The surface this binder covers on its target, an ABC transporter ATPase from Bacteroidota, is a patchwork of helices and loops. One loop offers a methionine and a phenylalanine, and the neighboring helices mix hydrophobic side chains with charged ones. The binder is a 65-residue minibinder that lays two helices across this surface.

The target sequence, which may be one domain of the protein: MGMYGMNPSSRMWFYGLTQPLSEAQSEELVQLMDEFVSQWKAHGAQLAAAYQWINHQFLFIAVDEGQQQATGCSIDKSVHLLQEFGAKHSVDFFNRMLVHAQTGEGFSSYSTATLKAAIAEGLVDENTPVMHTTAATLGEIGSGLIPLKESWAARFLYH

The starting binder: MSEEEREELLKELEEYFLKQMKEFQKQYFEEAKKGDLSAADYAEYYQRAQDEMLEEFLDLYDAIF

The predicted pose of the binder on its target:
Amino acid sequence: MGMYGMNPSSRMWFYGLTQPLSEAQSEELVQLMDEFVSQWKAHGAQLAAAYQWINHQFLFIAVDEGQQQATGCSIDKSVHLLQEFGAKHSVDFFNRMLVHAQTGEGFSSYSTATLKAAIAEGLVDENTPVMHTTAATLGEIGSGLIPLKESWAARFLYH
Amino acid sequence: MSEEEREELLKELEEYFLKQMKEFQKQYFEEAKKGDLSAADYAEYYQRAQDEMLEEFLDLYDAIF
């Protein structure tokens, strides 16, 4: 059960890694996320939640609050899960300053400085798809990718 | 400002904000270990705080560059 058919107003969080996980690490994460969303509750009631795990690298979590609203405590549990997994495997889900560009058959993840260098070298341009990392709802996420010129990082094309 | 100075400043700004985000994450996790999650202001606003830090970085970038 993925995000298909969820209300567009569903709240959404994006967590991206600098590099993909190994297959073993990815399987461990999927097991943890499957268990987490099946038990995820607010005010003692089950949340209508789903996740998507892409490229062994990108995690989308969504909650449809039509029947139950997520609370700070319930949101904290998802963050704690990712912090503990990250500490165990020496990876960081919480770098909000990464740009994940679709390049070739996969993705290249850039810091702001390396993005500017990649633009100058012609490796990415204004039309290069990047992960829509600042979407807050499923309705905002669209396909999950937006052109670089439409992202928060567009400023690096011109400055 | 020279191109070298601009590049160095951008790296310093990026490193500063990444450090702040990491320190906030660490404080949040330490508070969670105490078992008082319902009272922790960091917990209720964690995602919002990170987005505000990103926005602050971008505002400084726009002002400087």

All structures and binding changes here are a model's predictions, not measurements.

On the binder's first helix, E14, F17, L18 and M21 gather around target M97, while Y28, F29 and A32 meet the target helix that carries D76, V79, H80 and Q83. The second helix sets L54 and L58 against target W152 and pairs acidic side chains with target R96 and R155. Each substitution is made on the working design, the best so far, beginning with this one.

The first design, Y28I + D62W, is a poorer predicted binder. Binder Y28 loses the hydroxyl suited to hydrogen bonding with target D76, and D62 loses the charge that pairs with target R155. The variant cannot be placed reliably, and either substitution could be responsible.

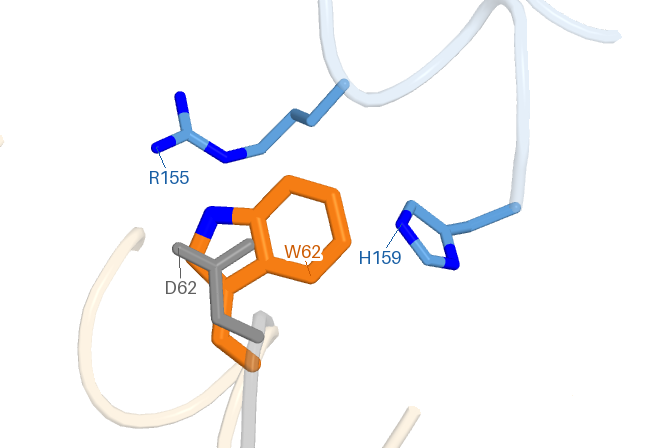
D62W near target R155 and H159, overlaid on the earlier pose, with the old side chain gray, the new one orange and target residues blue. These views use one predicted model apiece and draw its polar contacts as dashes; the discussion ignores those that don't recur across predictions.

Q50L, on the second helix, leaves computed binding about the same. The glutamine hydrogen bonds to the backbone of target F94 and rests against R96. Leucine keeps only the R96 contact, which suggests that the hydrogen bond adds little.

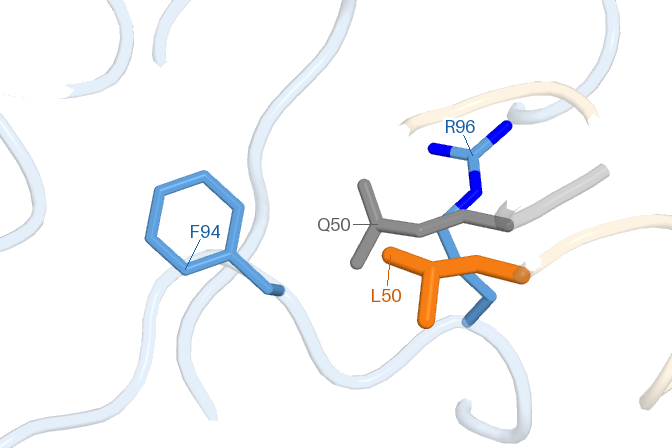
Q50L beside target F94 and R96.

With K22N, the ranking again holds steady. The short, neutral asparagine gives up the lysine's salt bridge to target D92 and only grazes that residue. The pair seems dispensable, as salt bridges often are when water competes for both charges.

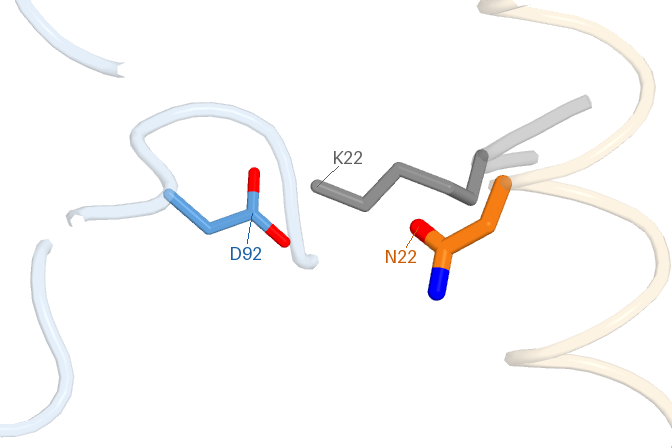
K22N and target D92.

A43R makes no real difference to predicted binding. This second-helix alanine hardly reaches target D76, whereas arginine lies against target W13 and I75 and forms a salt bridge with target E65. The cost of ordering a long, flexible side chain may cancel the added contacts.

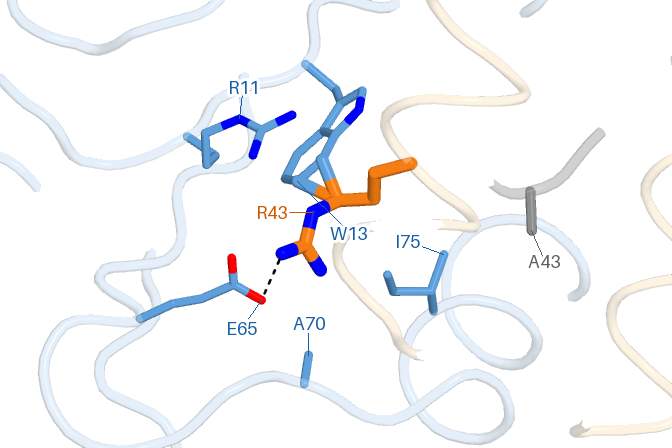
A43R among target R11, W13, E65, A70 and I75, with the old binder overlaid on the new pose.

The calculation disfavors L37F + F57S. L37, in the binder's connecting loop, only brushes target D76 and H80, but F57 sits against target M97 and T112. Trading that ring for a small polar serine is the likelier cause, though the substitutions are not separated and the new pose is uncertain.

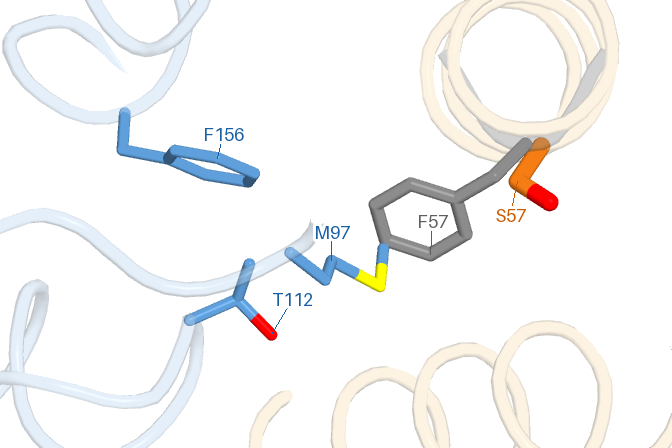
F57S with target M97, T112 and F156.

L58M ranks level with the working design. Methionine leans on target W152 and R155 just as leucine does, so this second-helix site appears to accept either hydrophobic shape.

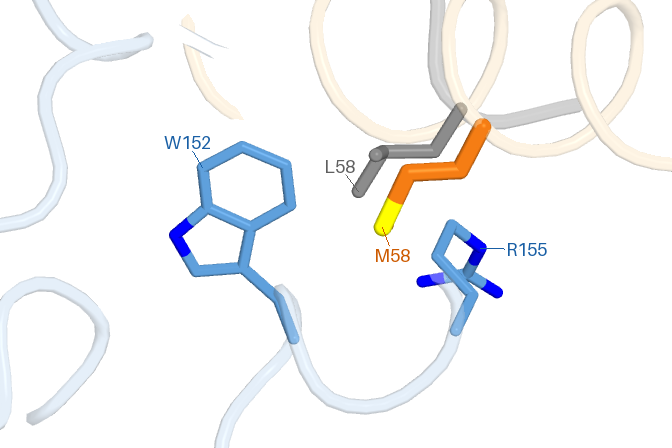
L58M beside target W152 and R155.

R6L + K22Y also has little effect on computed binding. Binder position 6 makes no lasting target contact with either side chain, and tyrosine at 22 drops the salt bridge to target D92 without finding a new partner. This agrees with K22N.

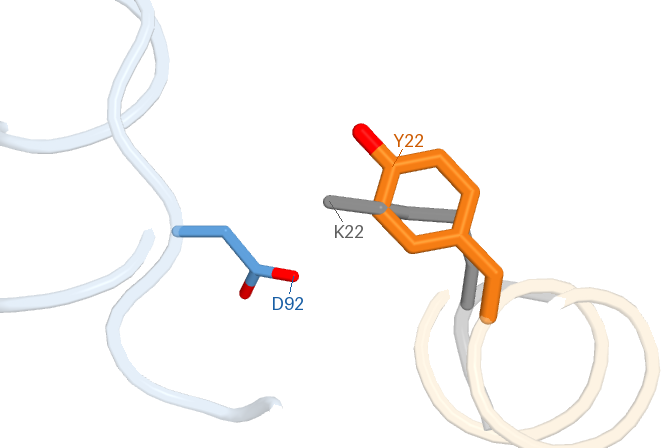
K22Y and target D92.

Computed binding goes down with D62N. Asparagine is close to aspartate in size but lacks the charge for its salt bridge with target R155. No dependable pose emerges, yet so small a change suggests that the charge near the end of the second helix matters, unlike the one at binder position 22.

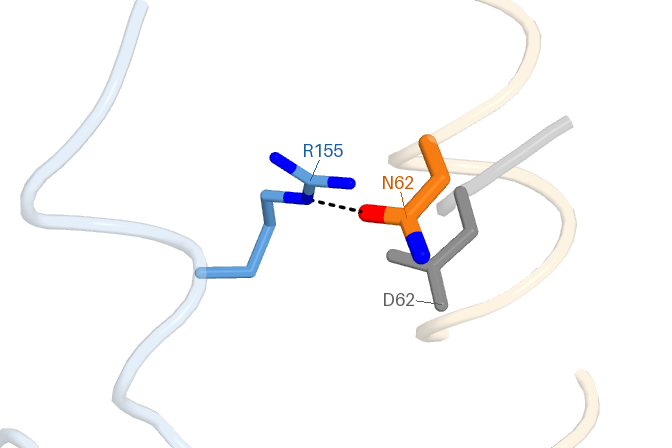
D62N and target R155.

Q25T is neither favored nor disfavored by the calculation. Threonine preserves this first-helix position's contact with target F94. Elsewhere, binder A43 gains a contact with target W13 and binder Q50 loses its hydrogen bond, with no evident net effect.

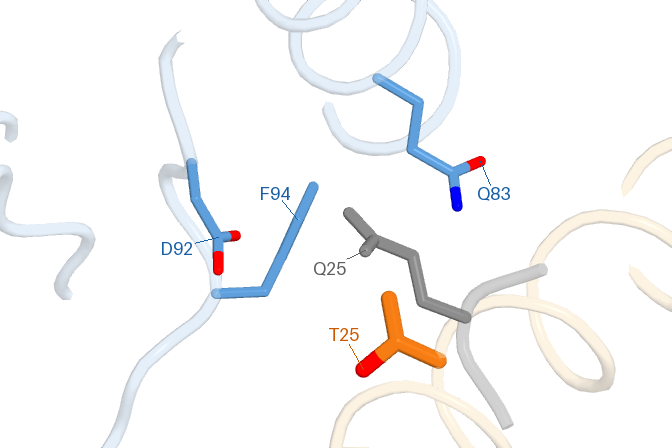
Q25T near target Q83, D92 and F94.

E14Q + F57L ranks lower. Both original residues touch target M97 and T112, and E14 also hydrogen bonds to the side chain and backbone of T112. The pair alters one patch from both binder helices, and with no trustworthy pose the blame cannot be divided.

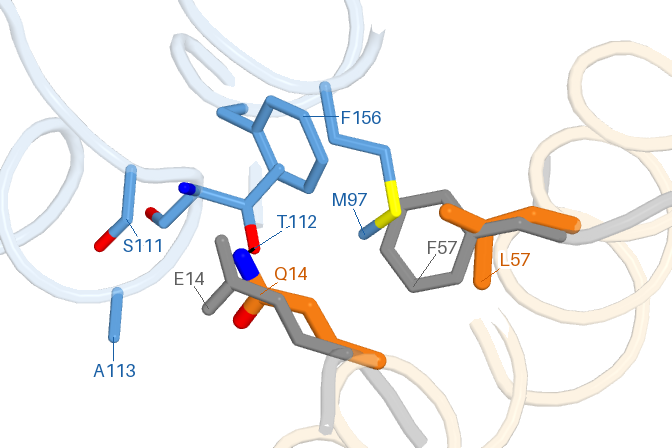
E14Q + F57L around target M97, S111, T112, A113 and F156.

E14Q alone is also predicted to diminish binding. Glutamate has two charged oxygens with which to accept hydrogen bonds from target T112, and glutamine replaces them with a neutral amide that is partly a donor. The pose is again unresolved, but weakening those bonds is a plausible explanation. The starting binder remains the working design.

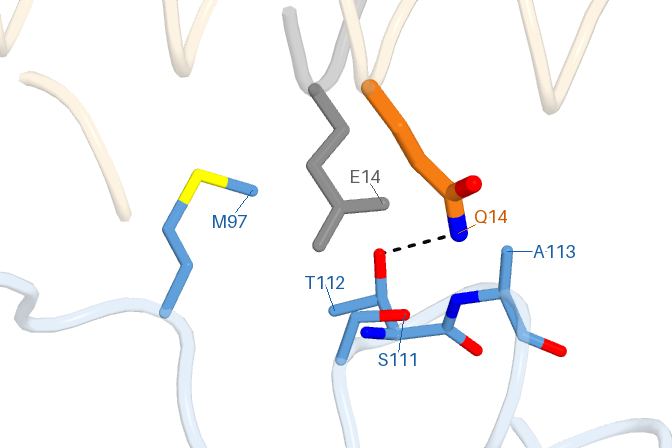
E14Q with target M97, S111, T112 and A113.

Y28W + A32G is a far better predicted binder and becomes the working design. Tryptophan gives up the tyrosine's hydrogen bond to target D76 and lies on target I75 and V79, hydrophobic partners that suit its broad ring. Glycine at 32 lets go of target H80. Nearby, binder F29 gains a contact with target D76, binder Q25 hydrogen bonds to target Q83, and binder A39 reaches target T71. A larger ring and a smaller neighbor one turn away may help this end of the binder settle, but neither can be credited alone.

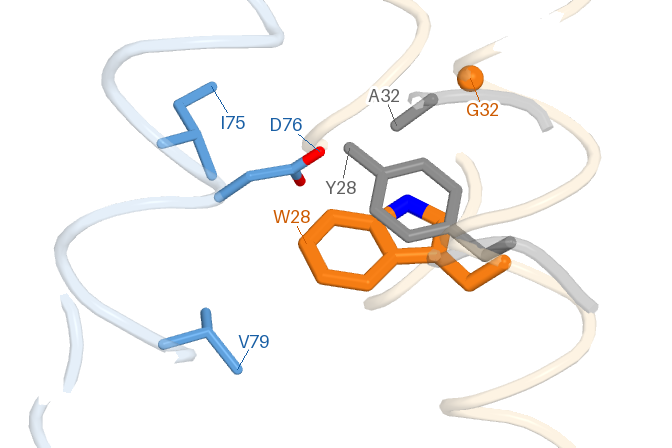
Y28W + A32G by target I75, D76 and V79, with the old binder overlaid on the new pose.

On this new background, E14D sends computed binding sharply down. Aspartate keeps the charge but is one carbon shorter, probably too short to reproduce the hydrogen bonds to target T112, although its placement is uncertain. Taken with E14Q, this suggests that the site needs both charge and reach.

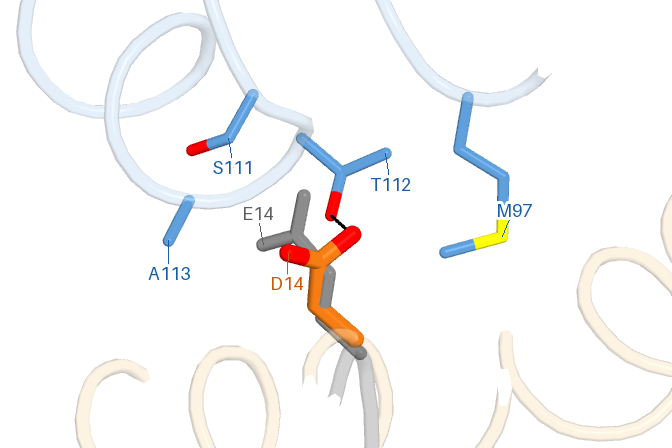
E14D with target M97, S111, T112 and A113.

F29K + G32A is strongly disfavored by the calculation. The phenylalanine spreads over target D76, V79, H80 and Q83, while lysine merely skims Q83. The restored alanine touches H80 again, and binder W28 loses target I75. Removing the ring, returning the methyl group, or both could spoil the fit.

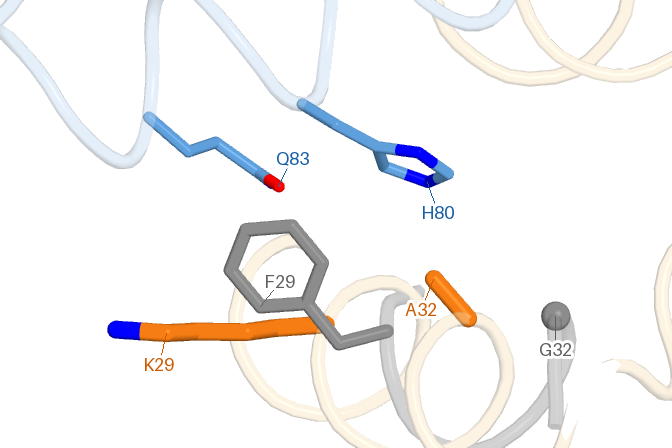
F29K + G32A near target H80 and Q83, with the old binder overlaid on the new pose.

A43M ranks far lower. The alanine now touches target R11, and methionine reaches instead to target W13, I75, D76 and V79. Meanwhile binder W28 loses I75, and F29 loses D76 and V79. Since arginine is tolerated here in the starting binder, the trouble may be competition with the rings at 28 and 29 rather than size alone.

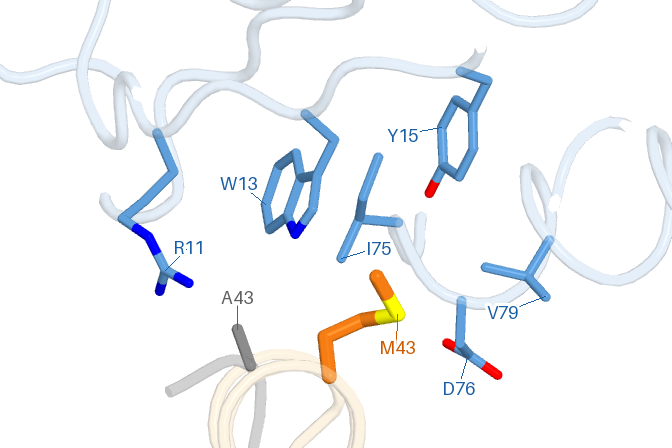
A43M among target R11, W13, Y15, I75, D76 and V79.

E14L + E44W gives a much poorer predicted binder. Leucine still touches target T112 but makes neither hydrogen bond. Where binder E44 scarcely meets target R11, tryptophan contacts R11, W13 and A136 and hydrogen bonds to the A136 backbone. The whole binder shifts, and its W28 leaves target I75. Losing E14 fits the earlier results, though the tryptophan may contribute.

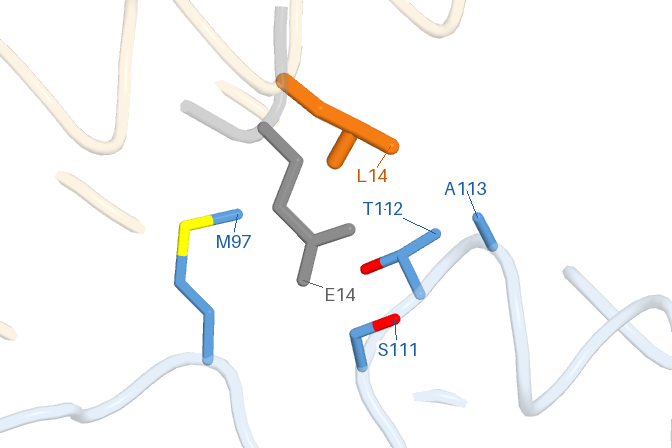
E14L with target M97, S111, T112 and A113.

D51W + D59Q is predicted to diminish binding greatly. In the working design, these second-helix aspartates form salt bridges with target R96 and R155, respectively. Tryptophan rests on target T134 instead, and glutamine finds no stable partner. The lost charge pairs are a likely cause, although their separate shares are unknown.

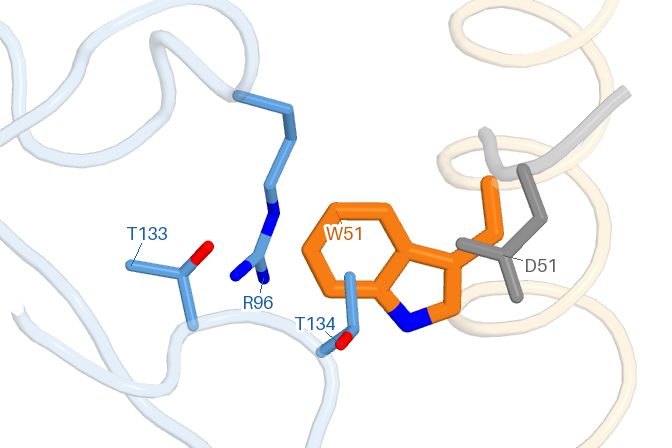
D51W near target R96, T133 and T134.

A39G is predicted to boost binding and is carried into the working design. The alanine, near the start of the second helix, presses on target A70 and T71, while glycine lightly brushes A70, T71, G72 and I75. Farther along, binder E55 gains a salt bridge with target R155. Removing the methyl group may let the helix seat more comfortably, though the local contacts alone do not explain the gain.

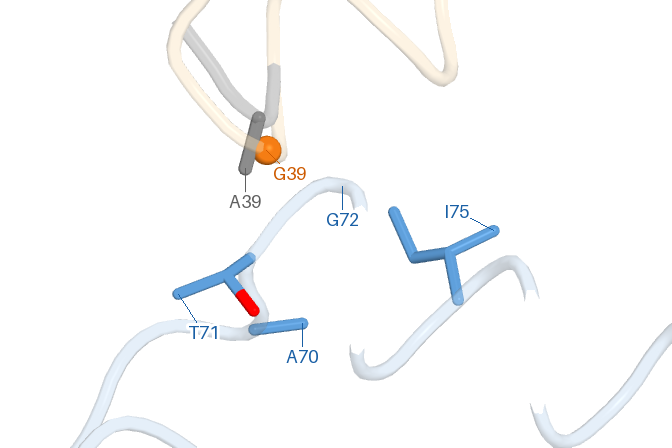
A39G beside target A70, T71, G72 and I75.

With G39K, computed binding goes down steeply. Lysine makes no sustained contact in place of the glycine's light ones, and at the binder's far end E3 and E7 lose their salt bridges to target K116. A long side chain here may change how the entire binder sits, consistent with glycine outranking alanine.

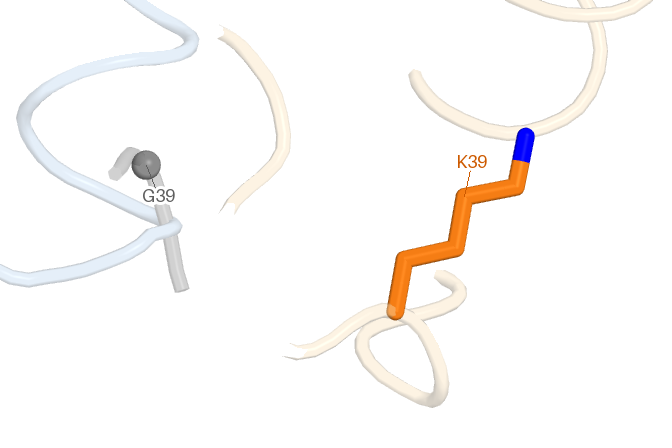
G39K, with the old binder overlaid on the new pose.

The best design overall is Y28W + A32G + A39G, a far better predicted binder than the start, with a confidently modelled interface.

Its sequence: MSEEEREELLKELEEYFLKQMKEFQKQWFEEGKKGDLSGADYAEYYQRAQDEMLEEFLDLYDAIF

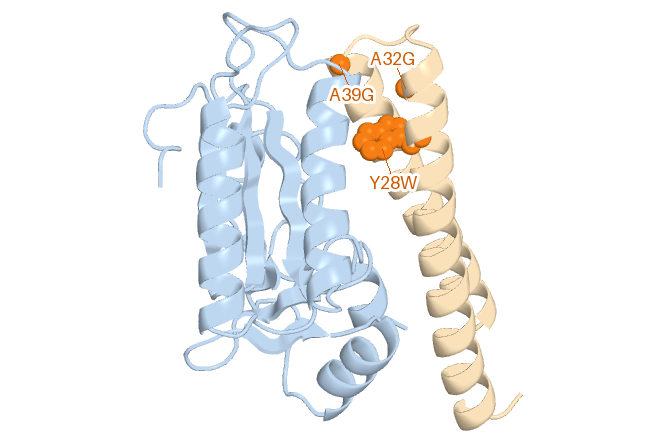
The final complex, with the target pale blue, the binder pale orange and the side chains changed by Y28W + A32G + A39G as orange spheres.

The predictions favor a binder with glutamate at 14, hydrogen bonded to target T112, and hydrophobic side chains at 17, 18, 21 and 57 around target M97. Against the target helix running through I75 and Q83, they favor aromatic W28 and F29 in combination with glycine at 32. Glycine is also preferred at 39, opposite target A70 and T71. Along the second helix, the favored arrangement puts hydrophobic residues at 54 and 58 against target W152, and acidic ones at 51, 55, 59 and 62 toward target R96 and R155.

Binder positions 6, 22, 25 and 50 look more forgiving, at least in the starting design. The changes to avoid, by these predictions, are shortening or neutralizing E14, removing the acids that face the target's arginines, and putting a long side chain at 39 or methionine at 43. The rings at 29 and 57 are probably worth keeping too, though that evidence comes only from paired substitutions.